Engineer: A lone tyrosine is the only aromatic residue in this site on an ArsR-family transcriptional regulator from Thermoproteaceae.

The target: MIEKILGSPLRIRIILALWEMGEINATELAKRLETNYSQLISHIKLLASYGLVEERRIGRIRLVKLRNSELVKMLVNALKQADESIKRGKADVTYE

The starting 76-residue minibinder: MTRKQLEAAAKFAMELVEERAEGYVEEAAKESPEARREAEKEAERFLKNLRASFEKFIEREERKEREEAGEEEEDQ

Predicted complex (target, then binder):
Amino acid sequence: MIEKILGSPLRIRIILALWEMGEINATELAKRLETNYSQLISHIKLLASYGLVEERRIGRIRLVKLRNSELVKMLVNALKQADESIKRGKADVTYE
Amino acid sequence: MTRKQLEAAAKFAMELVEERAEGYVEEAAKESPEARREAEKEAERFLKNLRASFEKFIEREERKEREEAGEEEEDQ
């Protein structure tokens, strides 16, 4: 029986990783998230199309970061709060 | 920047948070039906409040643009 511990979708993992690490090389980000570069870039382009992520190039290096905006801050805070609620719920259940 | 762009971004952001909240509910479901129901209520309240916050943010951004345009145009 496979445990139903749902990891976050790649889109969410990208957002949280960029929040934590700041601007990072796309190749390095793909490595850290254990995904291939093509999949990462597809998600980066999607996130950028909604104004959540910025890309810039320095030669052959592609750098990626979260856009510095209130919307992004609201999103990141909401994702972290959802995670905290899950942890709190588990602690309450196991304590009793 | 535009109202339409802000709405699309906020809708996308809500979908991401909803997806994470679904995982929260499913984790609670492993414990009991009661835990599932409680998690669903908590998630619903959280998402409702978050959606309202995004709507207020969009309205604030729209107001800022009207004030900037009005200050420059004067007549409207």

What can we say about mutating the binder?

Analyst: Structures and binding effects here are all predictions, as none of these binders has been made or tested. Each design is compared with the incumbent, the best so far.

Engineer: Binder Leu16 packs against target Arg11 and Ile12, while Glu27 grazes Ile5. Do aspartate in place of Leu16 and methionine in place of Glu27 help or hurt?

Analyst: They hurt badly in the prediction, leaving no reliable pose. Burying a charge may be responsible, but the mutations come together.

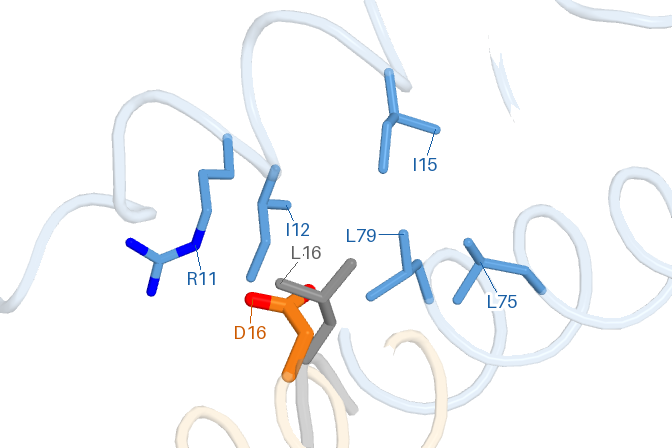
Aspartate in place of Leu16, overlaid on the incumbent's pose near target Arg11 and Ile12, with the old side chain gray, the new orange and the target blue. Only one of the repeated predictions is pictured each time, with dashes for its possible hydrogen bonds; the text goes by what most predictions agree on, which may be fewer bonds.

Engineer: Arg60 only brushes target Glu70. Does alanine in its place do anything to binding?

Analyst: Yes, it weakens predicted binding. Alanine makes no lasting contact, and probably forfeits an attraction between opposite charges.

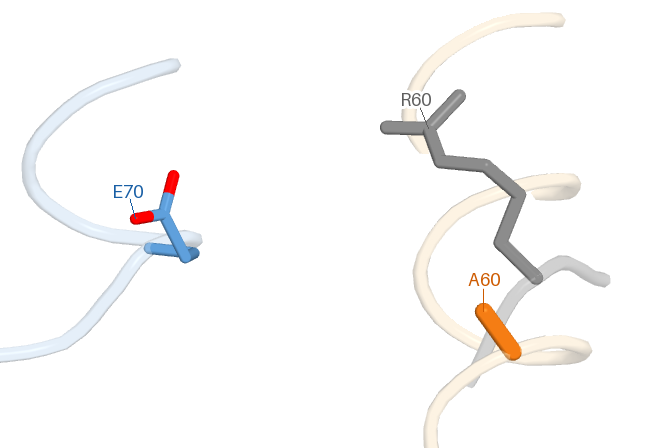
Alanine in place of Arg60, with target Glu70.

Engineer: Phe57 rests on target Glu70, Leu71 and Met74. Does tryptophan in its place reduce affinity?

Analyst: No, predicted affinity rises, making this the incumbent. Tryptophan touches the same residues, perhaps covering them more fully.

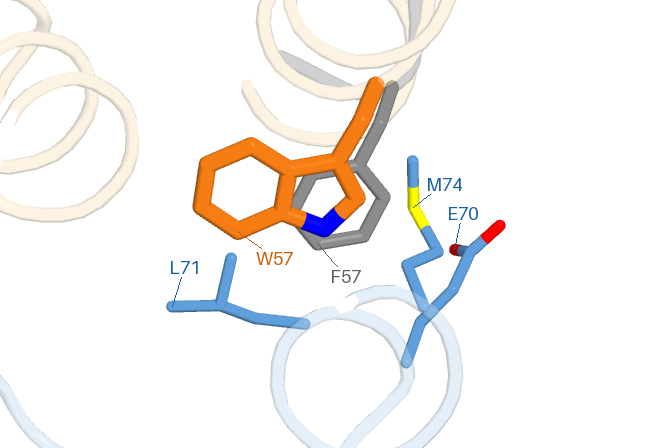
Tryptophan in place of Phe57, with target Glu70, Leu71 and Met74.

Engineer: Leu16 now also touches target Leu75, and Phe54 meets Leu71 and Met74. Are phenylalanine in place of Leu16 and tyrosine in place of Phe54 worth it?

Analyst: Probably not; predicted binding falls steeply. No convincing pose emerges, and either larger side chain might crowd the interface.

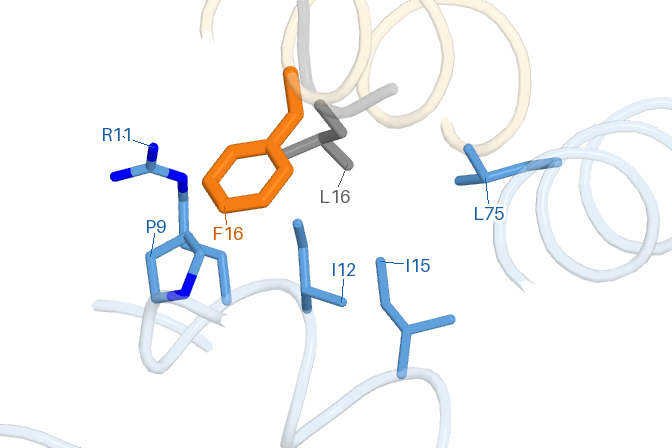
Phenylalanine in place of Leu16, overlaid on the incumbent's pose near target Arg11, Ile12 and Leu75.

Engineer: Val17 contacts target Ala78 and Leu79, and Glu19 forms a salt bridge with Arg11. Are glutamate in place of Val17 and aspartate in place of Glu19 a gain or a loss?

Analyst: A large predicted loss, with no dependable pose. Charge against that nonpolar patch is a plausible cause, though unisolated.

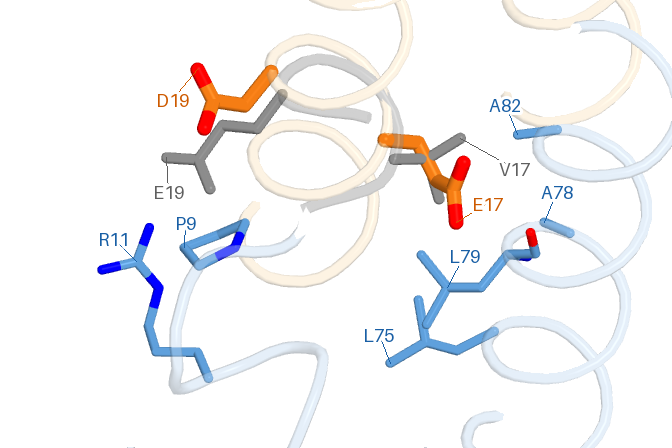
Glutamate in place of Val17 and aspartate in place of Glu19, overlaid on the incumbent's pose near target Arg11, Ala78 and Leu79.

Engineer: Phe12 nestles against the target's tyrosine, Tyr50, plus Arg11, Leu46, Leu47 and Leu52. Does serine in its place help or hurt?

Analyst: It is predicted to hurt severely, and the pose becomes uncertain. Small, polar serine presumably leaves this hydrophobic pocket unfilled.

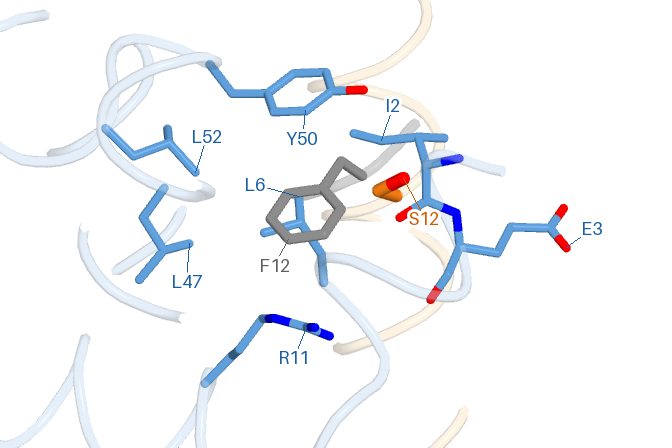
Serine in place of Phe12, with target Leu47, Tyr50 and Leu52.

Engineer: Arg20 hydrogen-bonds to target Ser8, touches Ala82 and forms a salt bridge with Asp83. Does tryptophan in its place affect binding at all?

Analyst: Yes, modelled binding weakens greatly. Tryptophan keeps only Ala82, and binder Val17 loses target Leu79. Lost polar bonds and added bulk probably both matter.

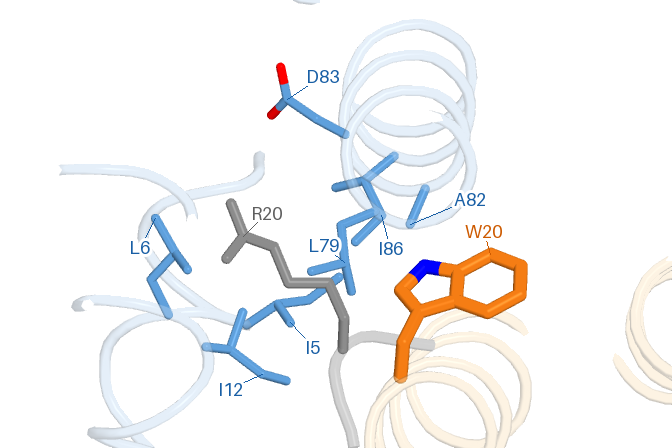
Tryptophan in place of Arg20, with target Ala82 and Asp83.

Engineer: Beside Phe12 and its pocket, Ala13 touches target Leu75. Does lysine in place of each reduce affinity?

Analyst: Yes, expected affinity plunges, and no pose is trustworthy. Both charges would face leucines, a likely mismatch.

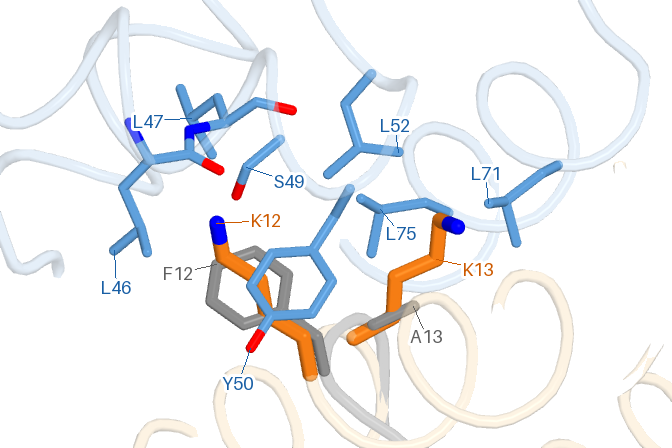
Lysines in place of Phe12 and Ala13, overlaid on the incumbent's pose near target Tyr50, Leu52 and Leu75.

Engineer: Consider aspartate in place of Leu16, by target Arg11, Ile12 and Leu75, with leucine in place of Phe54, by Leu71 and Met74. Worth it?

Analyst: Probably not; a sharp fall is predicted, without a settled pose. Both designs with Asp16 fare poorly, suggesting an unwelcome charge, though neither isolates it.

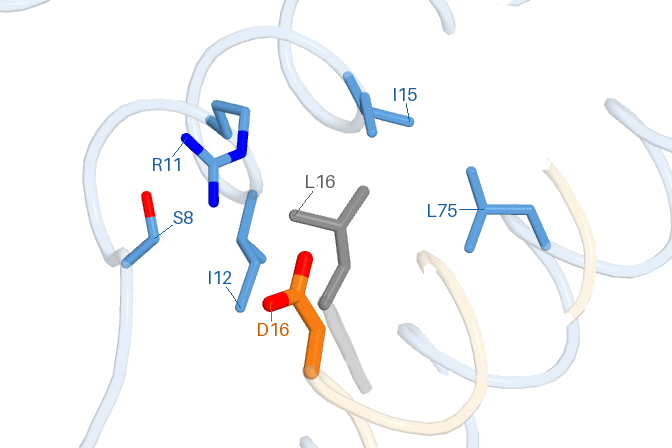
Aspartate in place of Leu16, with target Arg11, Ile12 and Leu75.

Engineer: Take proline in place of Val17, on target Ala78 and Leu79, and tyrosine in place of Phe54, on Leu71 and Met74. Gain or loss?

Analyst: A heavy computed loss. Proline touches target Leu75 and Leu79, tyrosine keeps the old partners, and binder Ala13 gains Leu71. Those contacts explain little; proline may distort the first helix, but tyrosine could contribute.

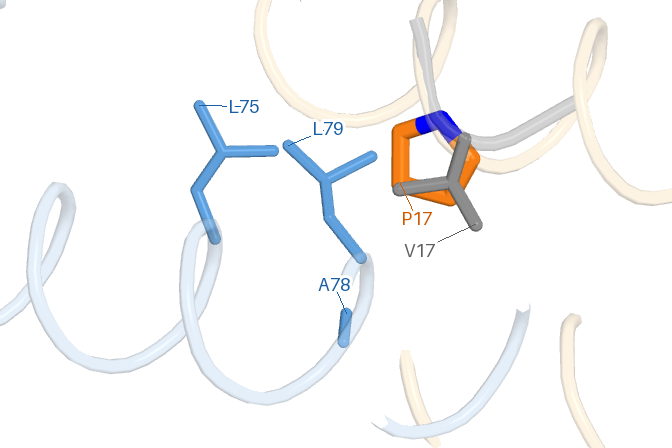
Proline in place of Val17, with target Leu75, Ala78 and Leu79.

Engineer: Does tryptophan alone in place of Leu16, against target Arg11, Ile12 and Leu75, help or hurt?

Analyst: It hurts greatly in the model, leaving no credible pose. Given the aspartate and phenylalanine designs too, this space seems to suit something nonpolar and leucine-sized.

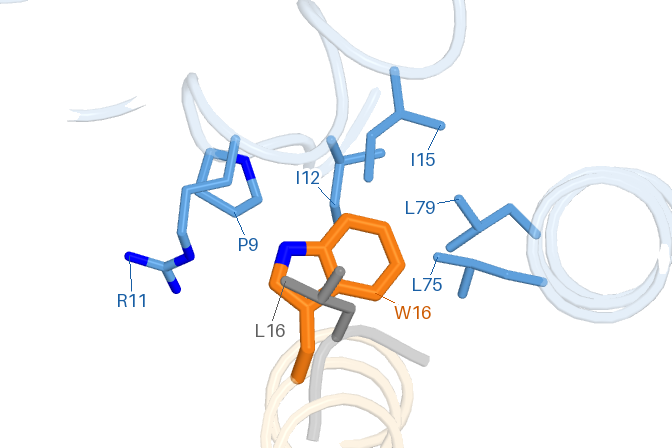
Tryptophan in place of Leu16, overlaid on the incumbent's pose near target Arg11, Ile12 and Leu75.

Engineer: Phe46 lies against target Ala78 and Gln81. Does methionine in its place do anything?

Analyst: Not really; it is predicted to be neutral, so the incumbent stays. Methionine retains only Gln81, suggesting the ring's Ala78 contact adds little.

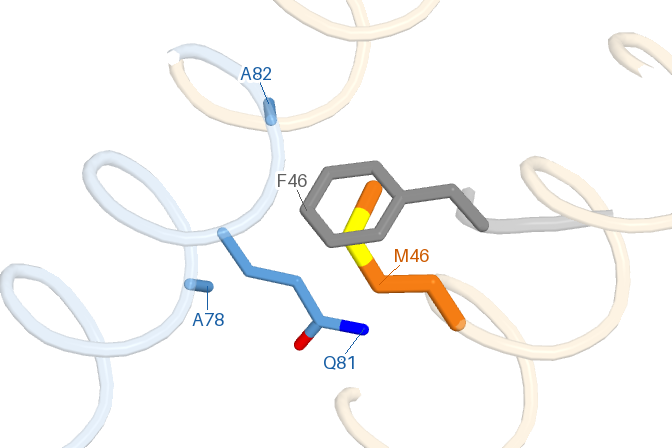
Methionine in place of Phe46, with target Ala78 and Gln81.

Engineer: Binder Leu50 also touches target Ala78. Does aspartate in its place reduce affinity?

Analyst: No, computed affinity increases, and this becomes the incumbent. Aspartate hydrogen-bonds to target Gln81, apparently outweighing Val17's lost contact with Leu79 and Phe46's with Ala78.

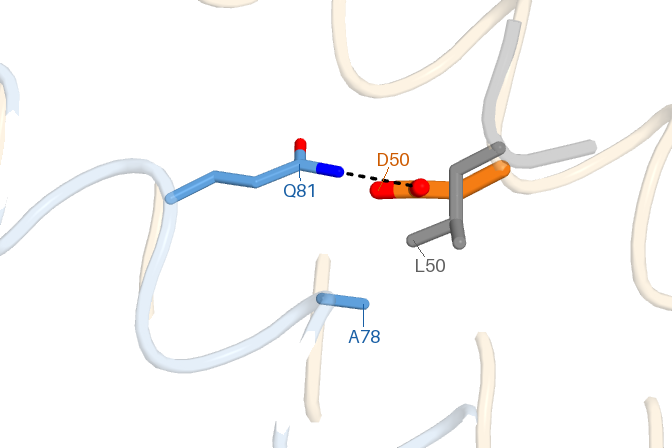
Aspartate in place of Leu50, with target Ala78 and Gln81.

Engineer: What about phenylalanine in place of that Asp50, the partner of target Gln81? Worth it?

Analyst: Probably not; predicted binding drops a long way. The ring touches target Ala78, as leucine does, but cannot make the hydrogen bond. Small and polar seems preferable here.

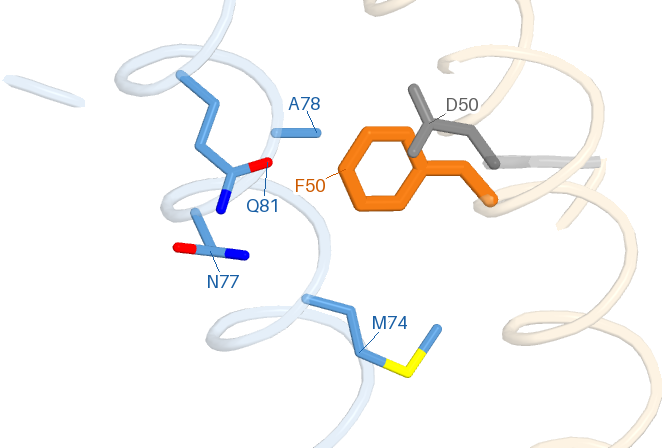
Phenylalanine in place of Asp50, with target Ala78 and Gln81.

Engineer: Tyr24 leans on target Ser85 and Ile86, while Ala39 has no stable partner. Are leucine in place of Tyr24 and valine in place of Ala39 a gain or a loss?

Analyst: A predicted wash, so neither is kept. Leucine meets target Ala82 and Ile86, valine reaches Ile86, and binder Glu31 pairs with Lys90, while Phe46 loses Gln81. The changes may cancel.

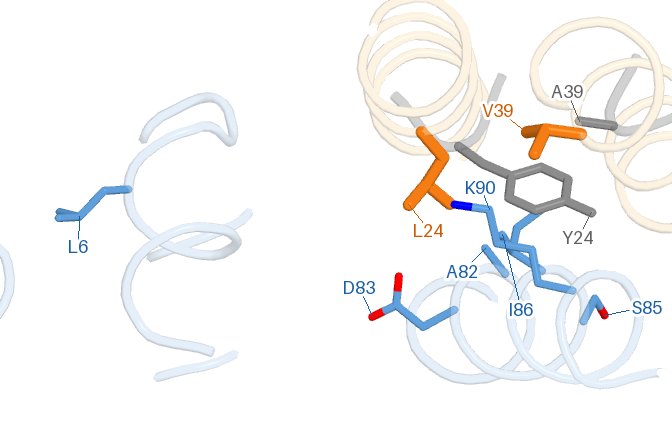
Leucine in place of Tyr24 and valine in place of Ala39, with target Ala82, Ile86 and Lys90.

Engineer: Trp57 covers target Glu70, Leu71 and Met74. Does tyrosine in its place help or hurt?

Analyst: It hurts predicted binding. The partners are unchanged, but tyrosine and phenylalanine both trail tryptophan, so ring size probably counts.

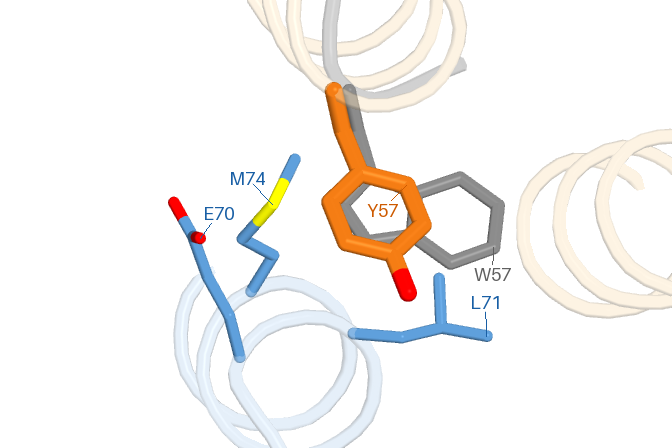
Tyrosine in place of Trp57, with target Glu70, Leu71 and Met74.

Engineer: Arg20 now packs against target Ile12 and Leu79, still bonding to Ser8 and Asp83. Does methionine in its place change binding?

Analyst: Yes, it is expected to weaken it. Methionine touches target Ile5, Ile12, Leu79, Ala82 and Asp83 but, like tryptophan, loses both polar bonds. Wider packing apparently cannot replace them.

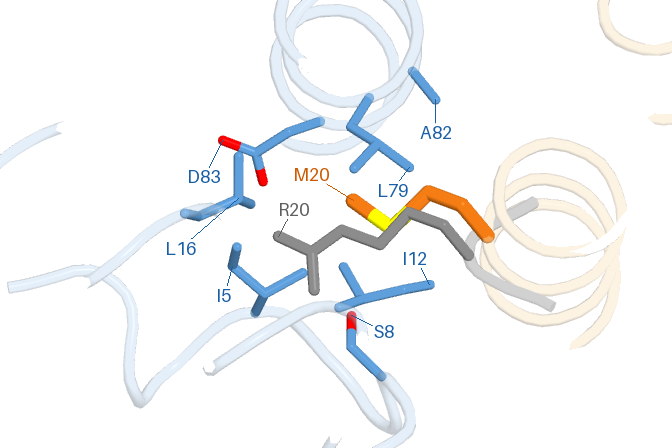
Methionine in place of Arg20, with target Ser8, Ile12 and Asp83.

Engineer: Glu19 touches target Pro9 and pairs with Arg11; Tyr24 meets Ser85 and Ile86. Do aspartate in place of Glu19 and leucine in place of Tyr24 reduce affinity?

Analyst: No, predicted affinity rises, giving a new incumbent. Aspartate forms a salt bridge with target Lys4 and a hydrogen bond to Ser8, while leucine contacts Ala82, Asp83 and Ile86. Binder Glu31 pairs with Lys90 and Ala39 reaches Ile86, though Leu16 loses Arg11 and Phe46 loses Gln81. The new polar bonds may help, but neither mutation earns sole credit.

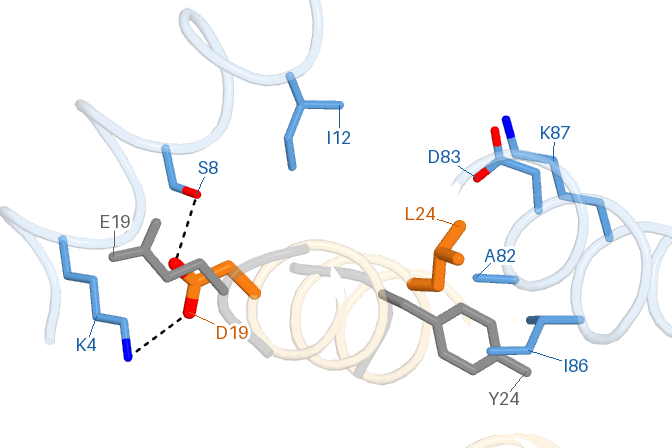
Aspartate in place of Glu19 and leucine in place of Tyr24, with target Lys4, Ser8, Ala82 and Ile86.

Engineer: Which design is best overall?

Analyst: That one, which carries Asp19, Leu24, Asp50 and Trp57 and is predicted to bind far better than the start, with a confidently modelled interface: MTRKQLEAAAKFAMELVEDRAEGLVEEAAKESPEARREAEKEAERFLKNDRASFEKWIEREERKEREEAGEEEEDQ

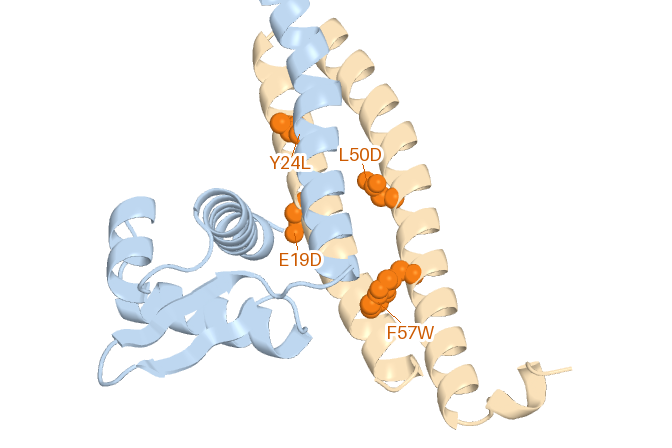
The final complex, with the target pale blue, the binder pale orange and side chains differing from the start as orange spheres.

Engineer: So what does this target want?

Analyst: The predictions favor a hydrophobic core: Phe12 in the target's Tyr50 pocket, leucine-sized bulk at 16 against Ile12 and Leu75, and tryptophan at 57 over Leu71 and Met74. Binder Ala13, Val17 and Phe54 complete it, though they are only mutated in pairs.

Around that core, they favor Arg20 facing target Asp83, Arg60 facing Glu70, and Asp19 near Lys4 together with Leu24 near Ile86. Aspartate is preferred at 50, although its Gln81 bond is absent from the final model, and position 46 tolerates methionine.

They argue against shrinking Phe12 or Trp57, enlarging Leu16, removing either arginine and placing phenylalanine at 50. Charges in the core and proline in the first helix also look best avoided.